# Mutating a nanobody against a DUF1905 domain protein

The surface covered by this nanobody lay across several strands and adjoining loops of a DUF1905 domain-containing protein from the Telluria group. It offered exposed aromatic side chains, with polar and charged residues around them. All the structures and binding effects described here came from computer prediction, and none was measured in a lab.

Target sequence: MPKAAITPITIGPFEFSAPLWCYTAEKASWYFVSLPVDTADDIRACTDGARRGWGSIPVSATIGSSVWSTSLFPHKESSTYLLPIKAEIRKKQALEIDKIAQVVLSIKIA

Starting nanobody: EVQLVESGGGLVQAGGSLRLSCVASGITSSSLAMAWYRQPPGNERDWVATILLDRIYYADSVKGRFTVSRDNAKNTLYLQMNSLEPEDTATYYCWDEGADIWGQGTLVTVSS

Predicted structure:
Amino acid sequence: MPKAAITPITIGPFEFSAPLWCYTAEKASWYFVSLPVDTADDIRACTDGARRGWGSIPVSATIGSSVWSTSLFPHKESSTYLLPIKAEIRKKQALEIDKIAQVVLSIKIA
Amino acid sequence: EVQLVESGGGLVQAGGSLRLSCVASGITSSSLAMAWYRQPPGNERDWVATILLDRIYYADSVKGRFTVSRDNAKNTLYLQMNSLEPEDTATYYCWDEGADIWGQGTLVTVSS
Repeated sequence: MPKAAITPITIGPFEFSAPLWCYTAEKASWYFVSLPVDTADDIRACTDGARRGWGSIPVSATIGSSVWSTSLFPHKESSTYLLPIKAEIRKKQALEIDKIAQVVLSIKIA
Repeated sequence: EVQLVESGGGLVQAGGSLRLSCVASGITSSSLAMAWYRQPPGNERDWVATILLDRIYYADSVKGRFTVSRDNAKNTLYLQMNSLEPEDTATYYCWDEGADIWGQGTLVTVSS
């Protein structure tokens, strides 16, 4: 069971800007921002990260007025994390592919 | 709402094989990241394997013995477990990490 709901300990905030991009497979599309490598390094340094399953990190993400829970997913090819941006958030904040999103993250520590 | 249902667990002798299935029902589509975890009796859940998009990651303890695959048309995640050992005994859970939804689990017992 994920532990995020039990312990309200957080680390952050971490702020960054990054463009929205899309990965499309035949039956689905997913939308992400990639963390700048400096931000990813800072987060890894703060999170004991090698000890959380396969390396994902639960976060609270904020873009504009929208706040939601998700995970950072490690992406070895870019040496950083991917932050998925669900459709509800993209609609509310009018996010568009290749446009810069301003993101604030808080890391949830179990 | 999405539900995950695992199946395929059972009793197997050491050295044997089992294939677990996790079927997503009630909705959409491919999940971004899905994982298998296992909970040995009396212990915490341990990560087993994850599929993120096209990439599959394994815990060191199962690498080479377990294989994950996914059939997106059926919304099903599979775990093929070979060369099973008694320490693989656990309830196996699938997890849709994007939706933060767990299945009910399926018990695997590996006898000596």

Residues are numbered sequentially along each chain, without an antibody numbering scheme. Initially, the binder's CDR1 rested on target Trp30, Phe32, Phe73 and Pro84, its CDR2 reached Tyr23, Trp54 and Glu77, and its CDR3 hydrogen-bonded to Trp54, Ser56 and Ser71. Each design added mutations to the reference, meaning the best binder up to that point.

## CDR2 and CDR3 around target Trp54 and Phe73

The Arg55Glu/Gly98Leu variant was predicted to bind far more tightly than the starting nanobody and became the reference. In CDR2, Arg55 had formed a salt bridge with target Glu77. Glu55 instead lay against His75 and Lys76 and hydrogen-bonded to the backbone of Lys76 and Glu77, despite the nearby like charge. Binder Tyr57 gained backbone hydrogen bonds too. In CDR3, Leu98 covered target Phe73, where glycine had made no lasting contact. Either mutation could have driven the gain.

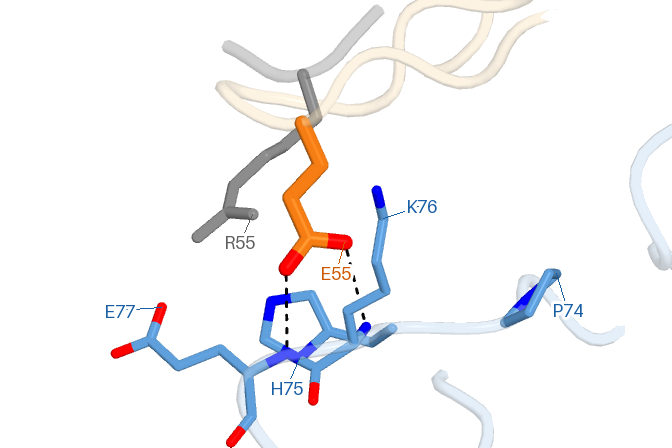
Arg55Glu beside target His75, Lys76 and Glu77, with the old side chain gray, the new one orange and target residues blue. Each close-up shows one of several predicted models, with close polar atoms joined by dashes; the description keeps to bonds found in a majority of the models.

With Leu53Asn/Glu97Asn/Leu98Ile, predicted affinity fell sharply, and the binder could not be placed reliably. In the reference, Leu53 had rested on target Tyr23 and Phe32, and Leu98 on Phe73. Glu97 had paired with target Arg52 and hydrogen-bonded to Trp54 and Ser56. Losing both a hydrophobic contact and a charge was a plausible cause.

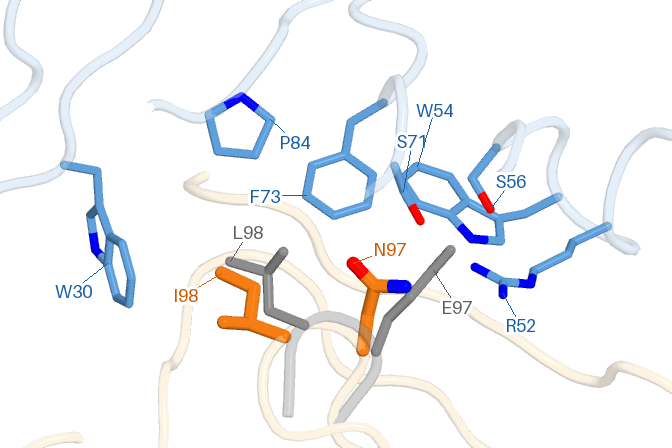
Glu97Asn and Leu98Ile laid onto the earlier design's pose, near target Arg52, Trp54, Ser56 and Phe73.

In the computational screen, Leu53Asn/Tyr57Gly weakened binding greatly, again leaving no dependable pose. Tyr57 had lain against target Trp54 and Lys76 while hydrogen-bonding to the backbone of Pro74 and Lys76. Glycine offered no side chain for that job, and Asn53 was probably a poor partner for aromatic rings.

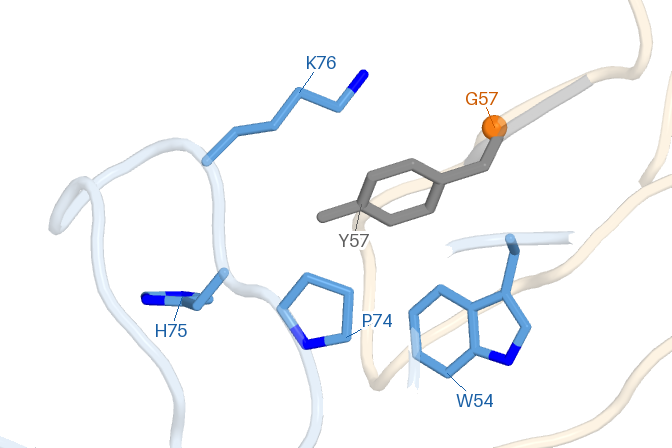
Tyr57Gly laid onto the earlier design's pose, near target Trp54, Pro74 and Lys76.

The Ser30Ile/Glu97Asp variant was modelled as binding about as tightly as the reference and was not kept. Binder position 30 only grazed target Trp30 with either side chain. The shorter Asp97 lost the salt bridge to target Arg52 but kept the hydrogen bonds to Trp54 and Ser56, suggesting that the bridge was dispensable.

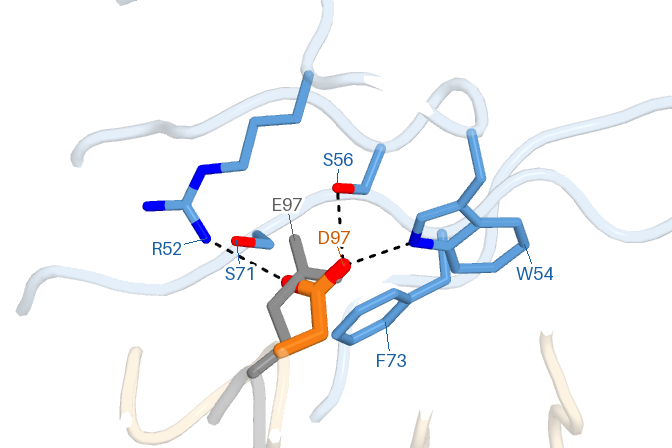
Glu97Asp among target Arg52, Trp54, Ser56 and Phe73.

When the binder carried Leu52Phe/Glu97Asp/Asp100Lys, its predicted affinity rose, and this became the reference. Leu52 had touched target Trp54 and Phe73. The larger Phe52 ring also reached Phe32, His75 and Leu82, apparently filling a largely hydrophobic hollow. Lys100 added a hydrogen bond to target Ser71, where aspartate had made no stable contact. Asp97 behaved as in the previous design, so Phe52 and Lys100 were the likelier contributors.

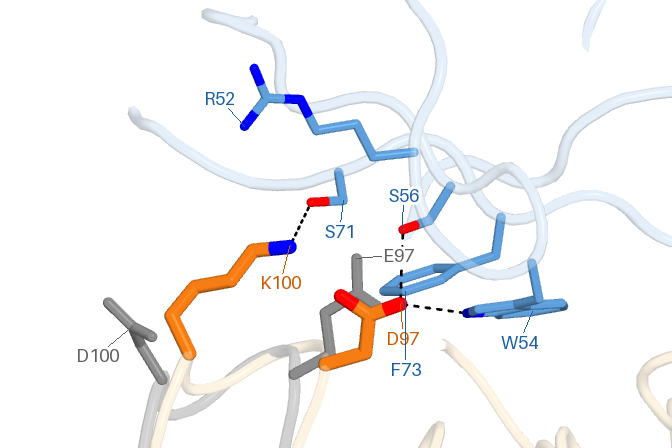
Glu97Asp and Asp100Lys near target Trp54, Ser56 and Ser71.

## CDR1 and its neighbors on the aromatic patch

Ser30Leu/Tyr57Asp/Leu98Lys was predicted to weaken binding severely. Asp57 gained a salt bridge with target Lys76 and a hydrogen bond to Trp54, but lacked the tyrosine's backbone bond. Lys98 left target Phe73, binder Leu32 lost Phe73 and Pro84, and Leu30 found no steady partner. The new polar contacts apparently could not repay the lost hydrophobic packing.

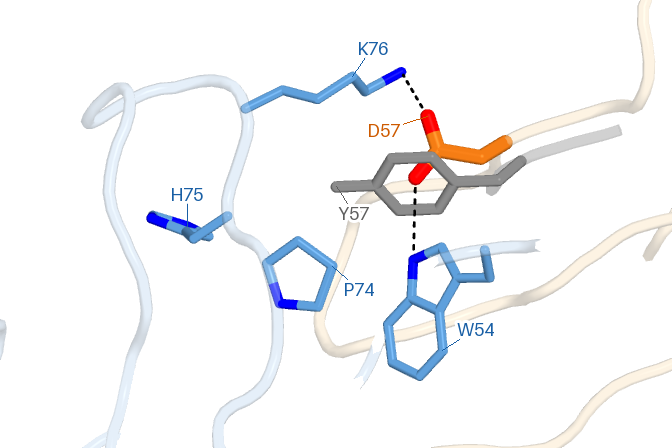
Tyr57Asp beside target Trp54 and Lys76.

The modelled complex with Leu32Tyr/Lys100Asn was less tight than the reference. Tyr32 touched the same target residues as leucine had: Trp30, Phe32, Phe73 and Pro84. Asn100 lost the bond to target Ser71, although binder Asp97 gained a salt bridge with Arg52. The cost could have come from that lost bond or from a poorer fit of the bulkier tyrosine.

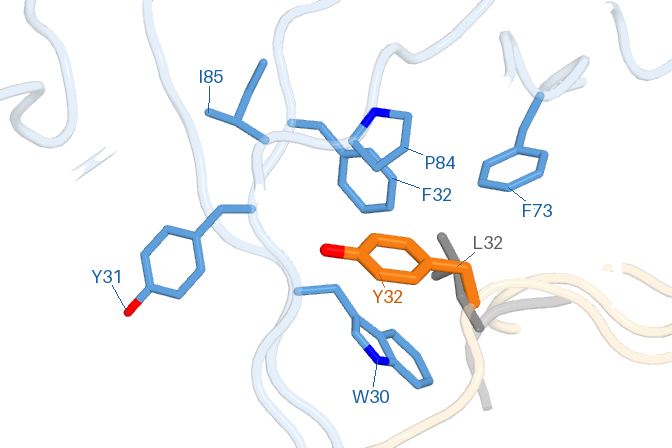
Leu32Tyr against target Trp30, Phe32, Phe73 and Pro84.

With Leu32Asn/Glu55Gln/Lys100Ser, expected affinity dropped steeply. The polar Asn32 let go of target Trp30 and Phe32. Gln55 merely brushed His75, Lys76 and Glu77, without the glutamate's backbone hydrogen bonds, and Ser100 lost Ser71. Binder Phe52, Asp97 and Leu98 each shed a contact as well, suggesting that the loosening had spread through the interface.

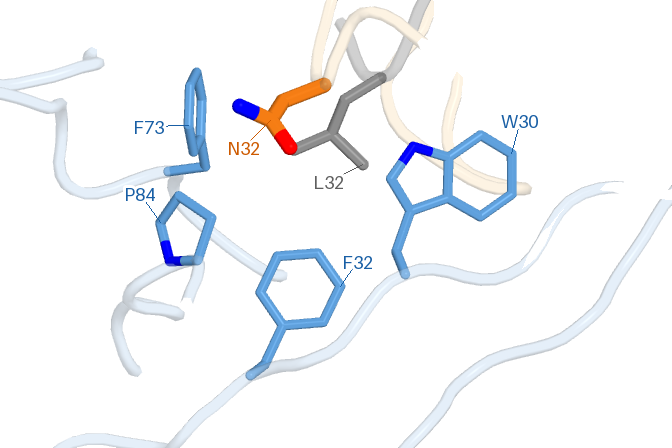
Leu32Asn near target Trp30, Phe32, Phe73 and Pro84.

The calculations indicated that Ser30Gly/Ser31Leu/Tyr57Arg weakened binding. Binder positions 30 and 31 were marginal contacts with target Trp30 both before and after. Arg57 only skimmed the target, giving up the tyrosine's packing on Trp54 and Lys76 and its backbone hydrogen bond. That looked like the main cost, perhaps made worse by a positive charge next to Lys76.

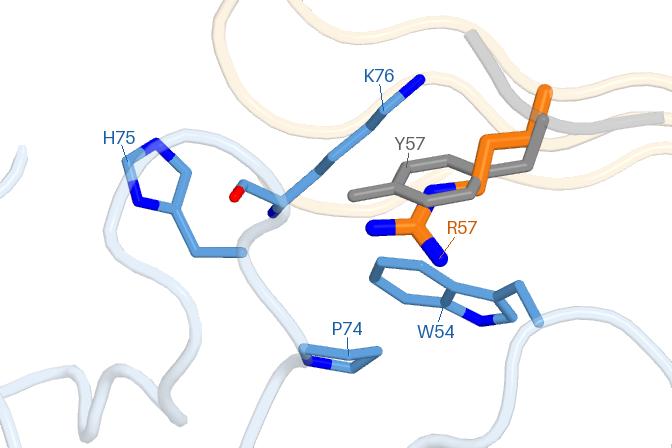
Tyr57Arg near target Trp54, Pro74, His75 and Lys76.

The Leu32Trp/Phe52Ile/Tyr57Trp variant was predicted to bind less tightly than the reference. It also sat in a different pose. Trp32 took over much of the hollow that Phe52 had occupied, touching target Phe32, Trp54, Phe73 and Leu82. Ile52 moved toward Tyr23 and Trp30, while Trp57 left Trp54 and Lys76 for Ala28. Adding large rings had apparently rearranged the interface instead of reinforcing it.

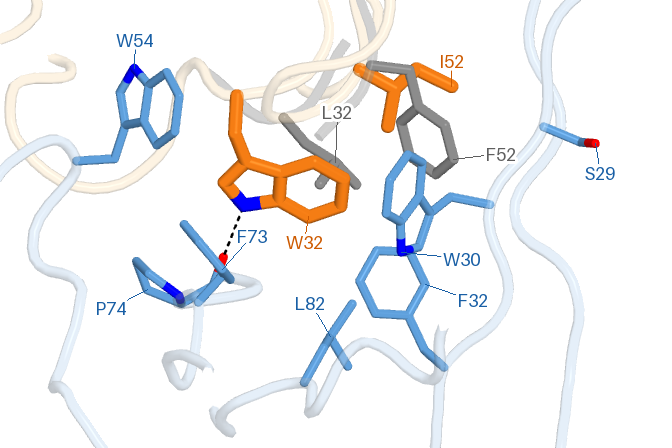
Leu32Trp and Phe52Ile near target Trp30, Phe32, Trp54 and Phe73, with the old binder laid onto the new pose.

## Loop contacts from target Tyr23 to Glu77

Once the binder carried Asp54Pro/Asp97Asn, its computed affinity fell heavily, and no trustworthy pose emerged. Asp54 had only been sitting near the like charge of target Glu77, but proline may have distorted CDR2. Asp97 had hydrogen-bonded to target Trp54 and Ser56, and a neutral amide may accept such bonds less well. Both Asn97 designs lost their pose, though neither tested that mutation alone.

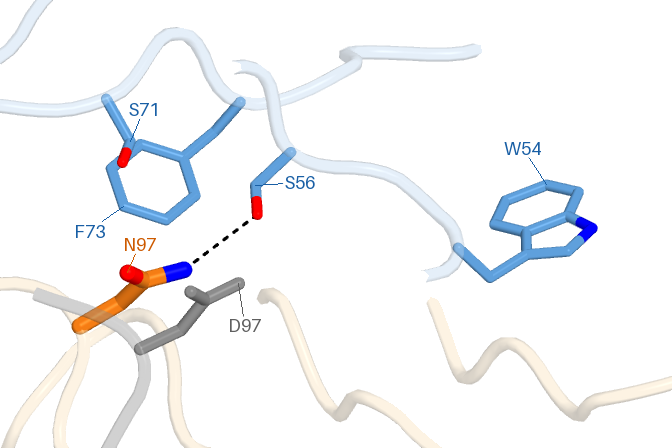
Asp97Asn near target Trp54, Ser56 and Phe73.

Leu32Phe/Leu53Ile was predicted to weaken binding greatly. The binder's new Phe32 kept all of the leucine's partners, while Ile53 kept target Tyr23 and Phe32 but lost Trp30. So small a contact change did not explain so large a drop, though the shape of the two leucines may have mattered.

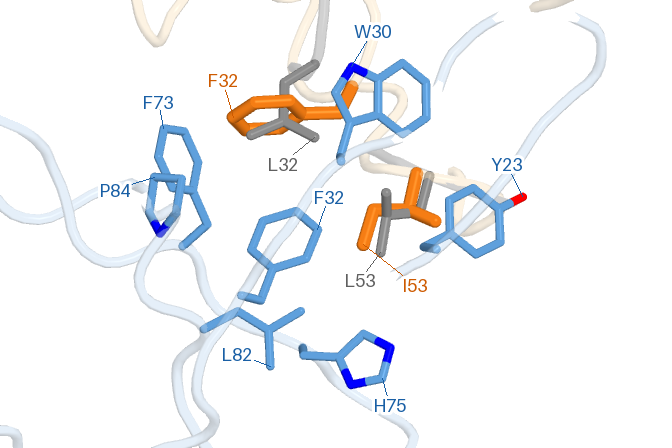
Leu32Phe and Leu53Ile against target Tyr23, Trp30, Phe32 and Phe73.

The Leu32Asn/Leu53Met/Tyr57Asn complex was computed to be far weaker than the reference. Its pose was too uncertain for new contacts to be read. The two leucines had shared target Trp30 and Phe32, and Tyr57 had covered Trp54 and Lys76. Methionine preserved hydrophobic character, but the two asparagines probably stripped away too much packing.

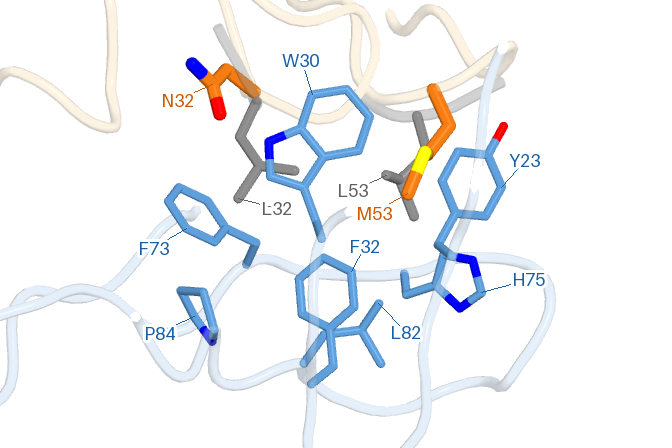
Leu53Met and Leu32Asn laid onto the earlier design's pose, near target Tyr23, Trp30, Phe32 and Phe73.

With Leu32Thr/Glu55Trp, predicted affinity declined sharply. The smaller Thr32 retained only target Phe73, losing Trp30, Phe32 and Pro84. Trp55 leaned on target Tyr23 and His75 but made none of the glutamate's backbone hydrogen bonds. The charge repulsion with Glu77 disappeared, yet that apparently did not offset the losses.

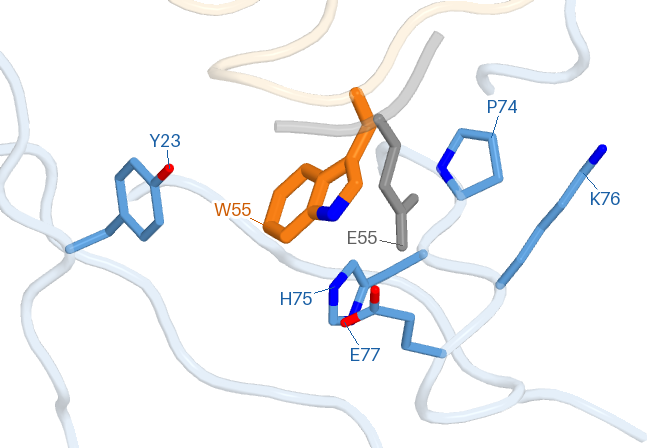
Glu55Trp near target Tyr23, His75, Lys76 and Glu77.

In the screen, Ser29Glu/Asp54Ser was predicted to strengthen binding, and it became the reference. Ser29 had had no regular partner, whereas Glu29 hydrogen-bonded to target Trp30 through its backbone, so any effect of its side chain was probably indirect. Ser54 lightly touched target Tyr23 and removed a negative charge from beside Glu77, while binder Glu55 kept its bonds. Either mutation, or both, could have helped.

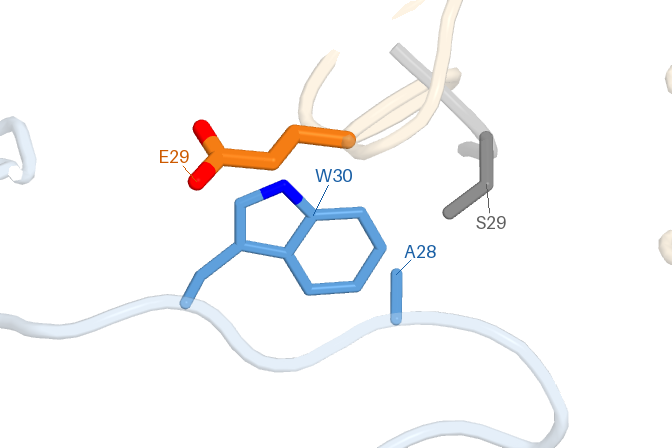
Ser29Glu near target Ala28 and Trp30, with the old binder laid onto the new pose.

The Leu32Trp/Glu55Asp variant was expected to bind far less tightly than this reference, and it had no reliable pose. Tryptophan may have been too large for the leucine's place among target Trp30, Phe32, Phe73 and Pro84, consistent with the shifted pose of the earlier Trp32 design. Asp55 kept the charge but may have been too short to reach the backbone of target Lys76 and Glu77.

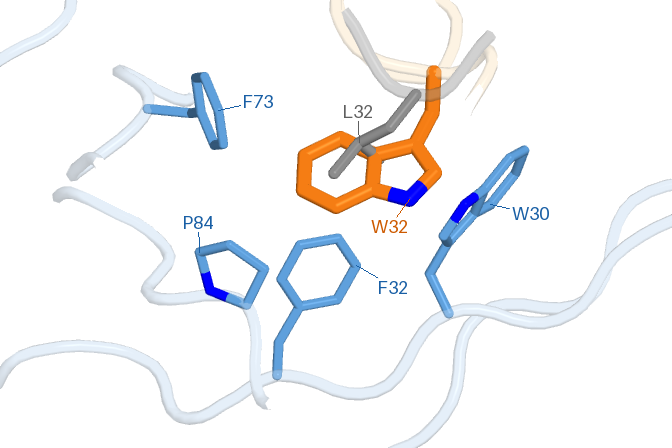
Leu32Trp laid onto the earlier design's pose, near target Trp30, Phe32, Phe73 and Pro84.

When the binder carried Thr50Met/Tyr57Asp, its modelled affinity fell. Met50 rested on target Trp54, as threonine had. Asp57 again formed a salt bridge with target Lys76, but lost the tyrosine's packing on Trp54 and Lys76 and its hydrogen bond to the Pro74 backbone. The charge pair seemed a poor substitute for the ring.

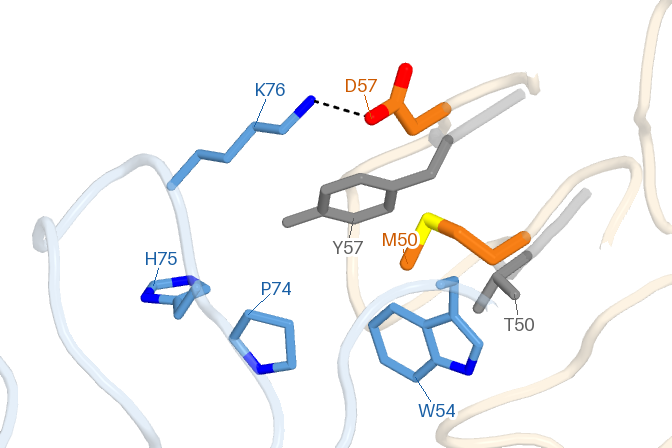
Tyr57Asp and Thr50Met beside target Trp54, Pro74 and Lys76.

## The interface as a whole

The best design overall carried Ser29Glu/Leu52Phe/Asp54Ser/Arg55Glu/Glu97Asp/Gly98Leu/Asp100Lys. It was predicted to bind far more tightly than the starting nanobody, with a confidently modelled interface.

Final nanobody: EVQLVESGGGLVQAGGSLRLSCVASGITESSLAMAWYRQPPGNERDWVATIFLSEIYYADSVKGRFTVSRDNAKNTLYLQMNSLEPEDTATYYCWDDLAKIWGQGTLVTVSS

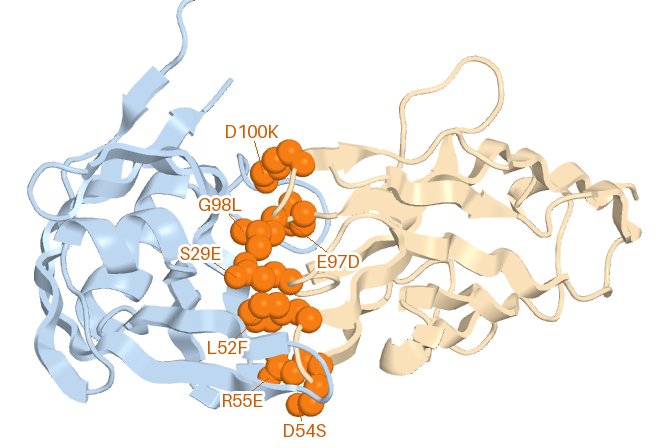
The whole final complex, with the target pale blue, the binder pale orange and side chains that differ from the start shown as orange spheres.

Because mutations always came in groups, the preferences at individual positions remained inferences. The predictions favored close hydrophobic coverage of the target's aromatic patch. Binder Leu32 covered Trp30, Phe32, Phe73 and Pro84, Leu53 covered Tyr23, Trp30 and Phe32, and Leu98 lay on Phe73 and Pro84. Binder Phe52 filled the hollow bounded by Phe32, Trp54, Phe73, His75 and Leu82, while Trp47, Thr50 and Tyr57 enclosed target Trp54.

Around that core, the predictions favored well-placed hydrogen bonds. These ran from binder Glu55 and Tyr57 to the target backbone between Pro74 and Glu77, from an acid at 97 to Trp54 and Ser56, and from Lys100 to Ser71. A small neutral residue at binder position 54 and glutamate at 29 were favored together, while changes at 30 and 31 added no useful contact.

The predictions went against every design that replaced binder Leu32, Leu53, Glu55 or Tyr57, even with a similar side chain. They also disfavored designs that removed the acid at 97, put proline at 54, or gave up hydrophobic packing while gaining a salt bridge.